# Fitting a helical minibinder to a DUF6096 protein

The surface this binder covers on its target, a DUF6096 family protein from Eubacteriales, is formed by two helices and the loops beside them. The helices present methionines and other nonpolar side chains, and the neighbouring C-terminal tail is rich in charged residues.

Target sequence: MNYTKFNVGEKELKLRLDTKNTVALEKVLGTNPVNELMKCAGGQMPSFDFISATLHASLQKFEHGYTMQKVYDLMDEAIEEGKDLADFIPMLMDVFQVSGLLPKEDKDQDPKLTLVKE

Starting binder, 81 residues: SKEEKDRRAKKRLDELRDRLREVLRNPDEDAEEKLEEIFQELFLLMRYMVKNGASKKLKKEFIEVIKEAGINTDFYELILN

The predicted pose of the binder on its target:
Amino acid sequence: MNYTKFNVGEKELKLRLDTKNTVALEKVLGTNPVNELMKCAGGQMPSFDFISATLHASLQKFEHGYTMQKVYDLMDEAIEEGKDLADFIPMLMDVFQVSGLLPKEDKDQDPKLTLVKE
Amino acid sequence: SKEEKDRRAKKRLDELRDRLREVLRNPDEDAEEKLEEIFQELFLLMRYMVKNGASKKLKKEFIEVIKEAGINTDFYELILN
């Protein structure tokens, strides 16, 4: 599967970071998006700024009309349905995987990843 | 199989725990960088565990390693539960 599904209400949205939108996301964040996610490795909770910007960038390839404001509205709807960080973060990790920013899991090998090149 | 994936994750967790303990026992000028690498590998191991439906026992062992690392467990407990 070359995208991540994100369900909110009756909507089934397709998420993927293509190159154009990955670059745009890097500019918004001021750093590699994977590096932002990896700050959580040290116990920091991710910011909603990071989550919303990443979700916005991930919608652009397959969906239409998602401005940042509509992304905020979408997230508000998701939160009203009971979603929280436990739903958003695994979703975004899957987006990074299907988009080639994180290595795919190899079921027959060690669960080890080679990450960031400075 | 799920049992094999648990075994692989357990092996990796034990390797990371051993590396962590070595750094903490014998800190050198690269200790901060080494810890950062271990933390990133633990984070990615968590992803593997979530995707493959890791056992309750393994999740508890993982949280124990997070505690040994001095990392606040709230984020990891949120994701793994």

Every structure here is a model, and every judgement about binding comes from a computed assessment of the interface, not a measurement. Each mutant is made from the working design, the best one so far, and compared with it.

## Helix 4 and the neighbouring helices

The first mutant is D74K, on binder helix 4, where Asp74 only grazes target Met45. Predicted binding is greatly improved, and this becomes the working design. Lys74 rests against target Ala86, and the binder shifts, bringing its Phe39 onto target Met38 and Gly42. With target Asp84 and Asp87 nearby, a positive side chain probably suits this spot better than a negative one, although no salt bridge appears.

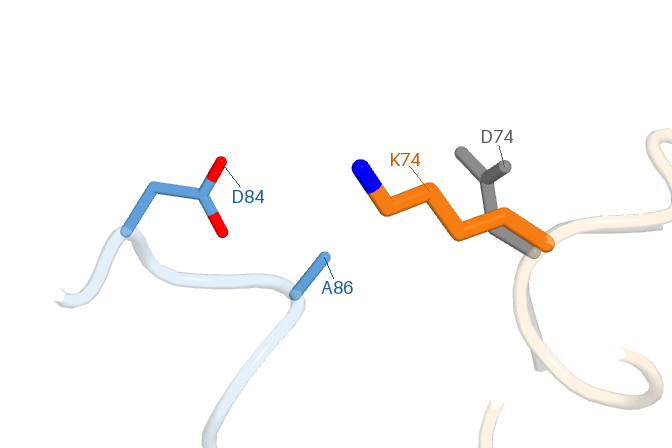
D74K near target Asp84 and Ala86, with the old binder laid onto the new pose; the old side chain is gray, the new one orange and target residues blue. Only one of the repeated predictions is pictured each time, with dashes for its possible hydrogen bonds; a bond that most other predictions lack is treated as absent in the text.

R8E+L45P changes residues on helices 1 and 2, neither in steady contact with the target at this stage. The pair is expected to reduce affinity sharply. The complex cannot be modelled reliably, so there are no new contacts to read. Proline may disrupt helix 2, but the charge reversal could also contribute.

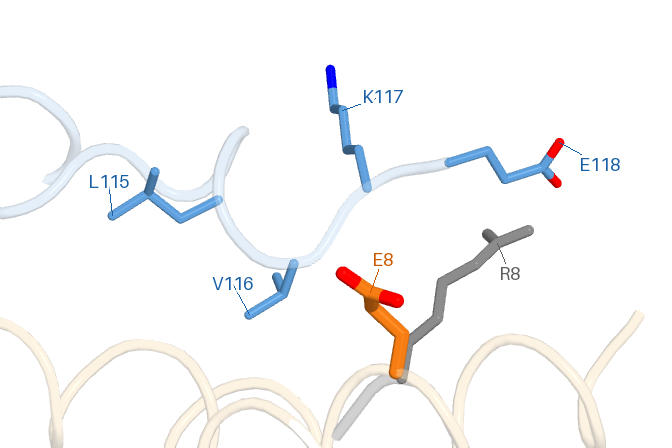
R8E, laid onto the earlier pose, with target Leu115 through Glu118.

In L44F+L78K, binder Leu44 has no regular partner, while Leu78 lies against target Ala86, Ile89 and Pro90. The mutant is predicted to stabilize the complex, and both mutations are kept. Lys78 preserves those contacts and adds a salt bridge to target Asp87, and Phe44 reaches target Glu105. Lysine seems to offer both a nonpolar stem and a useful charge, though either mutation could account for the gain.

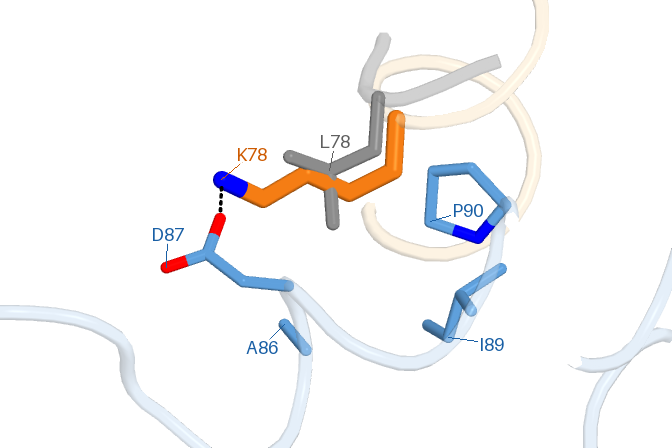
L78K beside target Ala86, Asp87, Ile89 and Pro90.

## The aromatic residues around target Ala41

F43H+F75Y alters two binder rings: Phe43 touches target Met38, Ala41 and Met93, and Phe75 touches target Leu37, Cys40, Ala41 and Ile89. Predicted binding is greatly reduced. No dependable pose emerges. Both mutations put polar groups into a nonpolar patch, where they would probably shed water without finding hydrogen-bond partners.

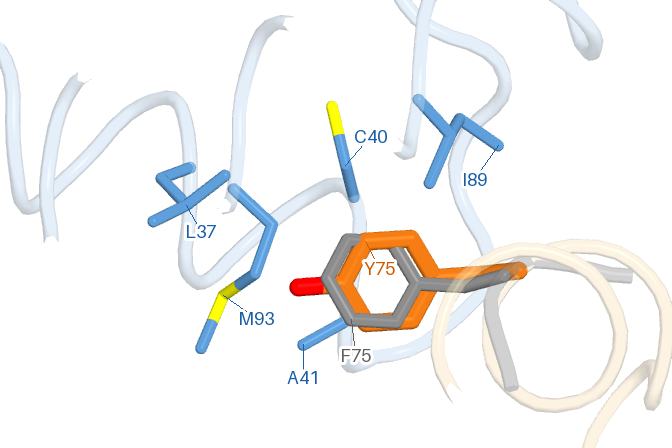
F75Y, superposed on the earlier pose, among target Leu37, Cys40, Ala41, Ile89 and Met93.

Next is F44W+Y76L. Binder Phe44 touches target Glu105, and Tyr76 sits on target Ala41, hydrogen-bonding to its backbone. The changes are predicted to destabilize the complex severely. The binder's placement becomes uncertain. Leucine cannot make the tyrosine's hydrogen bond, and tryptophan may be too bulky, but the two effects cannot be separated.

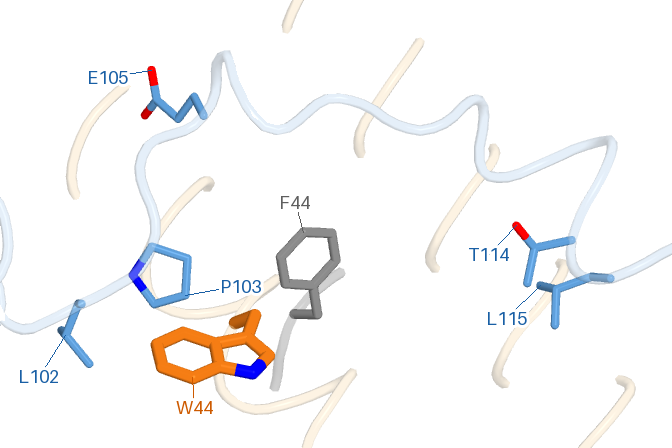
F44W with target Leu102, Pro103, Glu105, Thr114 and Leu115.

## Helix 2 and the start of the target's tail

R47I+K51R replaces two basic residues. Binder Arg47 lies along target Met93, Leu102 and Pro103, hydrogen-bonding to Gln97 and the Pro103 backbone. Binder Lys51 runs beside target Glu105 to Lys107 and bonds to the Glu105 backbone. A large loss of affinity is expected. In a shifted pose, Ile47 still touches target Met93 and Leu102, while Arg51 takes over the bond to Pro103. Losing the polar end of residue 47 is one plausible cause.

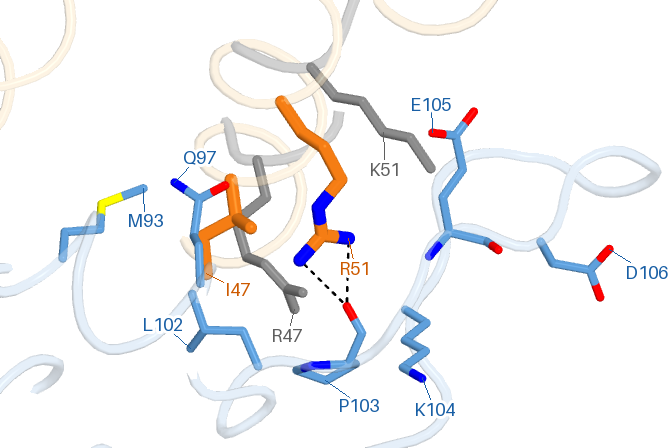
R47I+K51R with target Met93, Gln97 and Leu102 through Asp106.

R47I+K74D removes the same arginine, with its bonds to target Gln97 and Pro103, and reverts the lysine resting on target Ala86. Again, predicted binding is much reduced. The binder moves, Ile47 touches only target Met93, and Asp74 has no lasting contact. Because this undoes the favourable D74K, isoleucine need not bear all the blame.

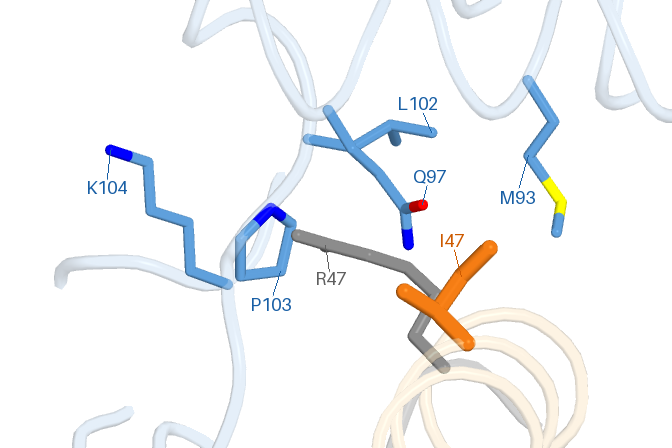
R47I with target Met93, Gln97 and Leu102 through Lys104.

L45P now appears alone, at a leucine that just brushes target Pro111. It is predicted to destabilize the complex strongly. No reliable pose is found. With so little contact to lose, the likely problem is the backbone: proline lacks the amide hydrogen a helix needs. This could explain the R8E+L45P result, leaving the effect of R8E unknown.

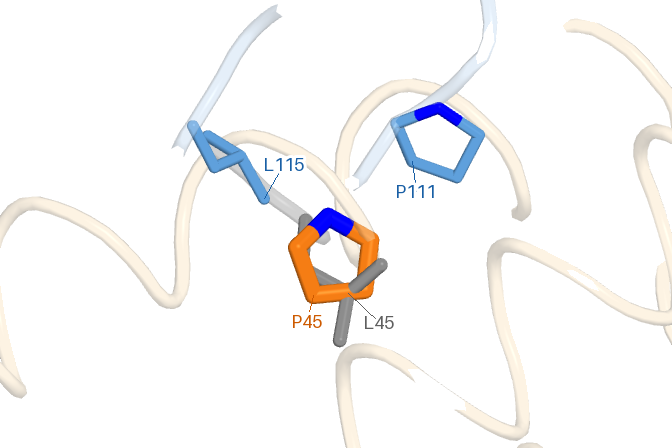
L45P, placed on the earlier pose, near target Pro111 and Leu115.

K51E reverses the charge of the lysine lying along target Glu105, Asp106 and Lys107. The reversal is expected to reduce affinity greatly. Glu51 hydrogen-bonds to target Gln97 but leaves the tail, and binder Phe39 loses target Met38, Ala41 and Gly42. Repulsion from the tail's acidic residues is the likely reason.

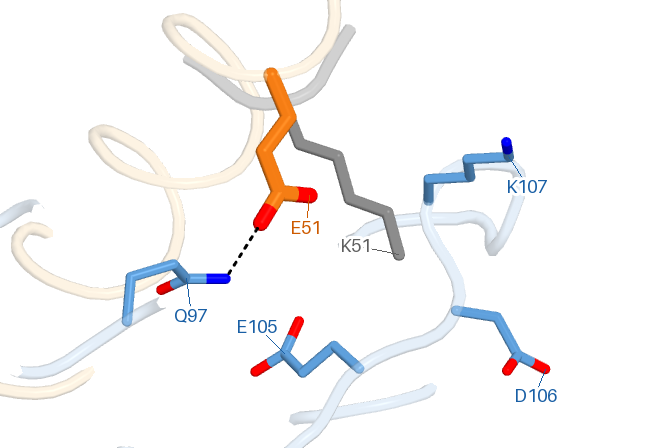
K51E with target Gln97, Glu105, Asp106 and Lys107.

R47Y+F75L exchanges the arginine bonded to target Gln97 and Pro103, along with the phenylalanine on target Leu37, Cys40, Ala41 and Ile89. Predicted binding is improved, and both mutations join the working design. Tyr47 lies over target Pro90 and Met93 and hydrogen-bonds to Asp94 and Gln97, while Leu75 meets target Cys40, Gly43, Met45 and Ala86. The pose also changes: binder Arg8 and Arg12 bond to the tail's backbone, and Lys11 pairs with target Asp110. The benefit may come from this whole rearrangement.

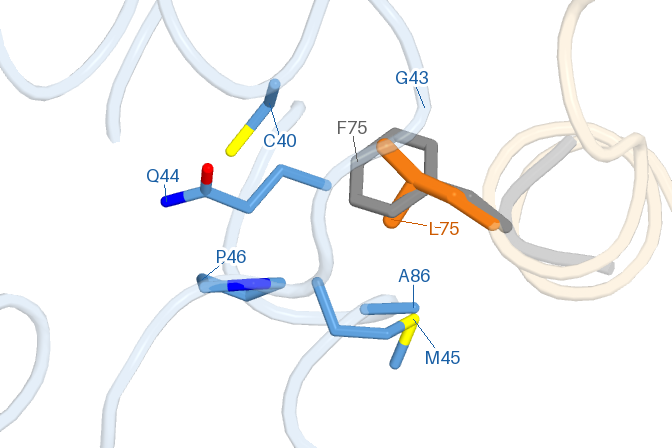
F75L with target Cys40, Gly43, Met45 and Ala86, the old binder laid onto the new pose.

## Helix 2 and the far part of the tail

E41D shortens a binder glutamate that touches target Thr114. Predicted binding is essentially unchanged, so Glu41 stays. Asp41 makes no steady contact, and the salt bridge from binder Lys11 to target Asp110 disappears, suggesting that neither interaction matters much in this design.

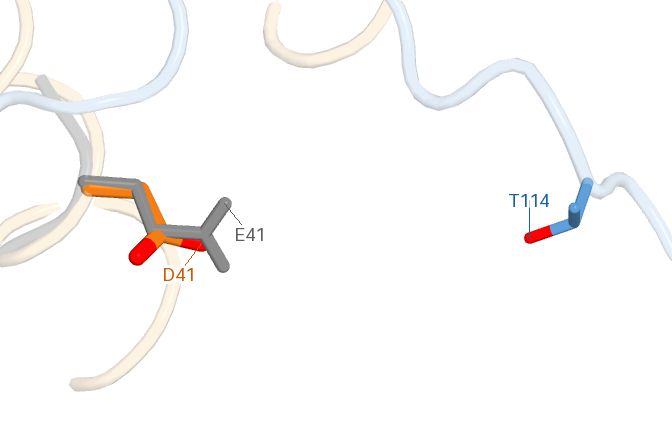
E41D beside target Thr114.

In E33Q+F44Y, binder Glu33 has no steady partner, whereas Phe44 now sits among target Met38, Met93, Leu102 and Leu113 to Leu115. The pair is expected to enhance affinity and is carried forward. Tyr44 hydrogen-bonds to target Gln97 and the Pro103 backbone, and lies against Pro111 to Leu113. Binder Lys5 also gains a salt bridge to target Glu105. The new hydroxyl is an attractive explanation, since Gln33 stays out of contact, but an indirect effect of removing that charge is possible.

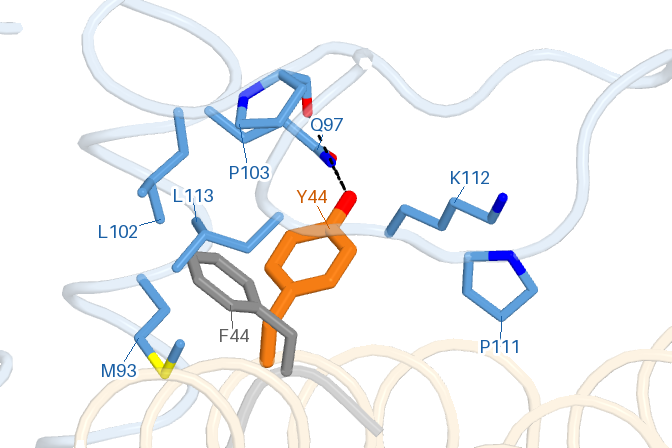
F44Y with target Gln97, Pro103 and Pro111 through Leu113.

E41D+F43E involves both the tail and the helical patch. Binder Glu41 now hydrogen-bonds to target Leu113 and Thr114, and Phe43 nestles among target Leu37, Met38, Cys40, Ala41, Ile89 and Met93. The prediction is a severely destabilized complex. There is no trustworthy pose to inspect. Burying a carboxylate at position 43 should be costly, though E41D may also matter more now than it did earlier.

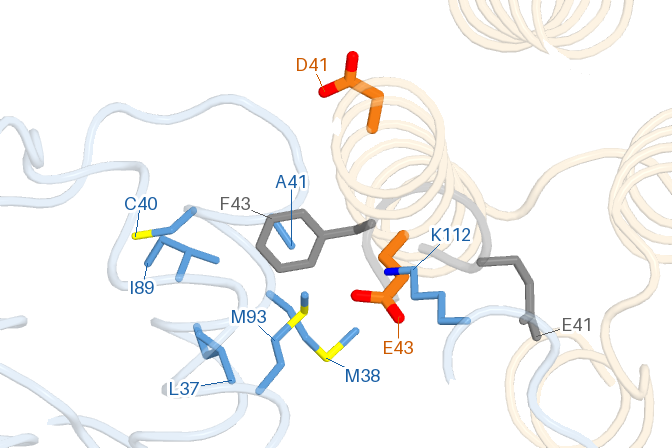
E41D+F43E, laid onto the earlier pose, with target Leu37, Met38, Ala41, Ile89, Met93 and Lys112.

Y44F+Y47I replaces two binder tyrosines that hydrogen-bond to target Gln97; Tyr44 also bonds to target Pro103, and Tyr47 to target Asp94. Predicted binding is sharply reduced. Phe44 turns to target Met38, Met93 and Leu102, and Ile47 keeps target Pro90 and Met93. The hydrogen bonds are gone, as are the salt bridges of binder Lys5 and Lys11. Nonpolar contact alone appears insufficient at this pair of positions.

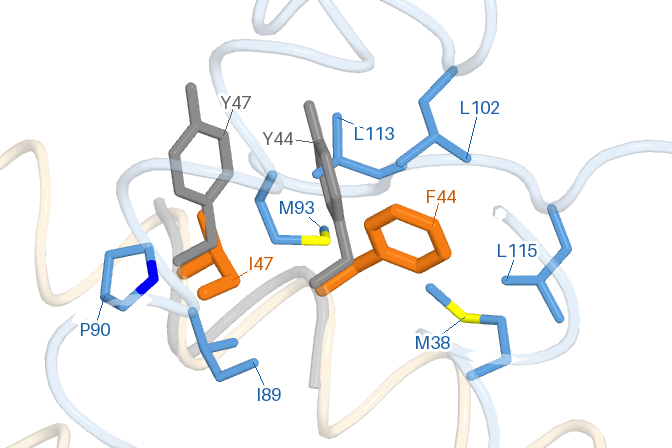
Y44F+Y47I with target Met38, Pro90, Met93, Leu102 and Leu113.

## The charged rim

E15D+R19A lies on helix 1, where binder Glu15 is close to the like charges of target Asp110 and Glu118, and Arg19 forms a salt bridge with that Glu118. The mutant is expected to reduce affinity. Neither new residue holds a contact, and binder Lys5 and Lys11 lose their salt bridges too. Any relief from repulsion seems outweighed by the lost attraction.

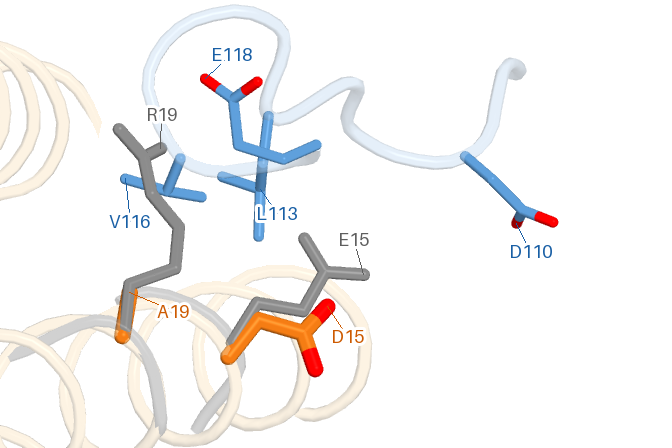
E15D+R19A with target Asp110, Leu113, Val116 and Glu118.

K51E+L75V changes a lysine that now bonds to target Gln97 and pairs with Glu105, and a leucine touching target Cys40, Gly43, Met45, Ala86 and Ile89. Together they are predicted to destabilize the complex greatly. Glu51 ends up near the negative charge of target Asp94, and Val75 reaches only target Met45. Repulsion fits the earlier K51E result, and the shorter valine probably adds a packing defect.

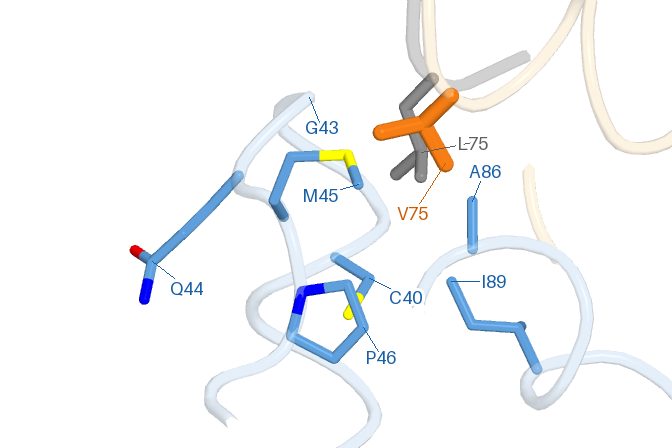
L75V with target Cys40, Gly43, Met45, Ala86 and Ile89.

R12W replaces an arginine that bonds to the backbone of target Pro111 and pairs with Glu118, while lying near the target's positive Lys112. Predicted binding is reduced. Trp12 touches target Pro111, Lys112 and Val116 but makes neither polar interaction, and binder Lys11 lets go of target Asp110. A large ring apparently cannot make up for those losses.

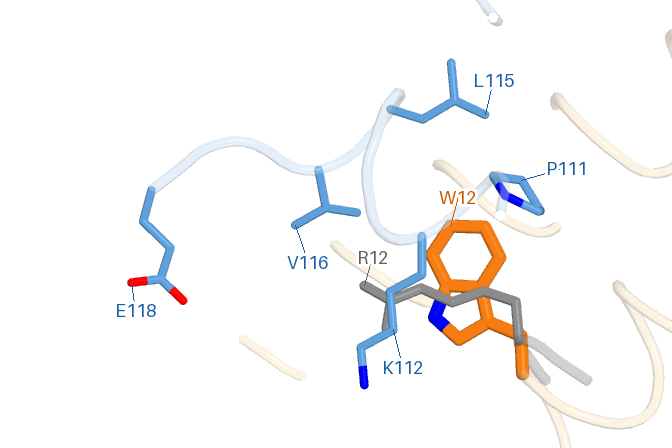
R12W with target Pro111, Lys112, Val116 and Glu118.

In K11E+K78L, both binder lysines start with salt bridges, Lys11 to target Asp110 and Lys78 now to target Asp84. Lower affinity is expected. Glu11 has no stable partner, and Leu78 rests on target Met45 and Ala86. Both mutations remove positive charge facing acidic residues, so either could be responsible.

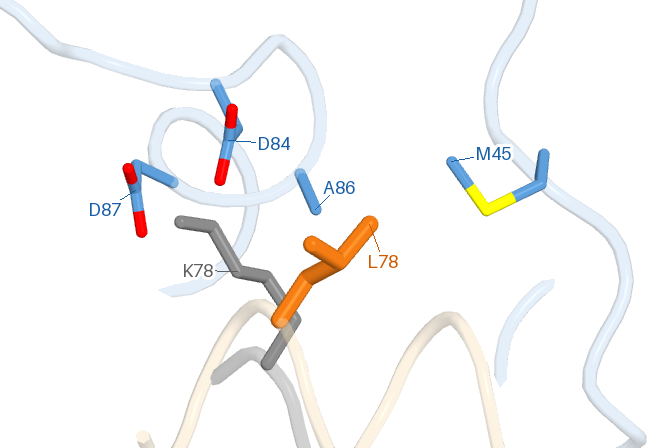
K78L with target Met45, Asp84, Ala86 and Asp87.

I71Q+K78T alters a binder loop isoleucine touching target Gly42, and the lysine that contacts target Ala86 and pairs with Asp84. Predicted binding is greatly reduced. Gln71 adds hydrogen bonds to the backbone of target Ala41 and Gly43, while Thr78 keeps its neighbours but loses the salt bridge. Farther away, binder Arg12 and Arg19 no longer pair with target Glu118. Lost charge pairing may contribute, but the local contacts do not fully explain so large a drop.

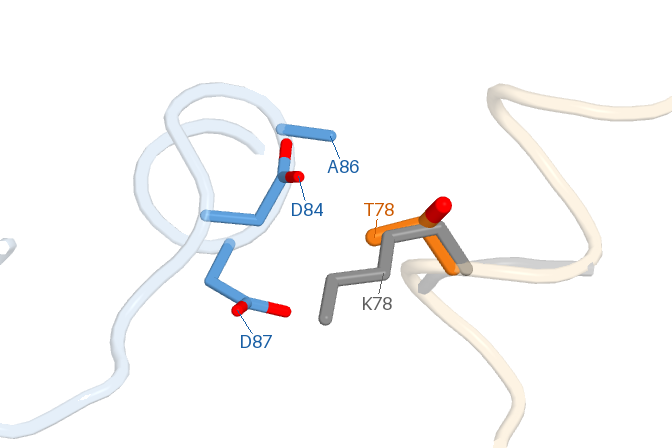
K78T beside target Asp84, Ala86 and Asp87.

## The interface as a whole

The best design overall is the one reached with E33Q+F44Y. Relative to the start it carries E33Q+L44Y+R47Y+D74K+F75L+L78K, and its predicted binding is greatly improved, with a confidently modelled interface.

Final binder: SKEEKDRRAKKRLDELRDRLREVLRNPDEDAEQKLEEIFQELFYLMYYMVKNGASKKLKKEFIEVIKEAGINTKLYEKILN

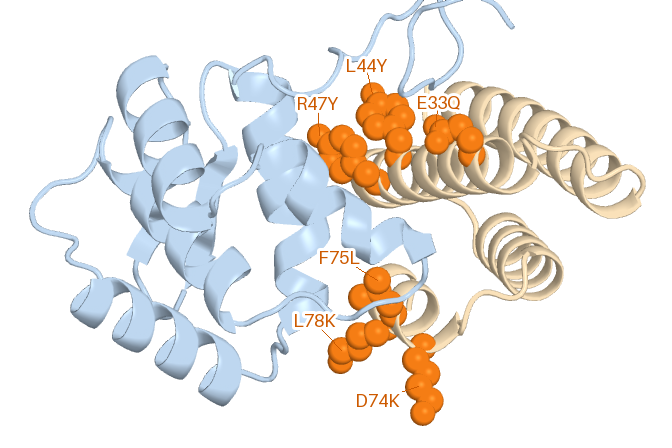
The final complex, with the target pale blue, the binder pale orange and side chains that differ from the start as orange spheres.

The predictions favor a nonpolar centre. Binder Phe43, Leu75 and Ile79 cover the patch around target Cys40, Ala41, Ile89 and Met93, and binder Tyr76 bonds to the Ala41 backbone. Beside this centre, positions 44 and 47 do best with tyrosines, whose rings pack against the target while their hydroxyls reach its Asp94, Gln97 and Pro103 backbone.

Around the edge, the models prefer positive charge: lysines at binder positions 74 and 78 near target Asp84 and Asp87, Lys51 opposite target Glu105, and the basic residues of helix 1 along the tail.

The clearest things to avoid in the binder are proline at 45 and acidic residues at 51 or 74, each supported by a single mutation. Arginine is likewise preferred to tryptophan at 12. With less certainty, because the changes come in pairs, the predictions also disfavor polar residues at 43, tryptophan at 44, isoleucine at 47, tyrosine or valine at 75, and leucine at 76.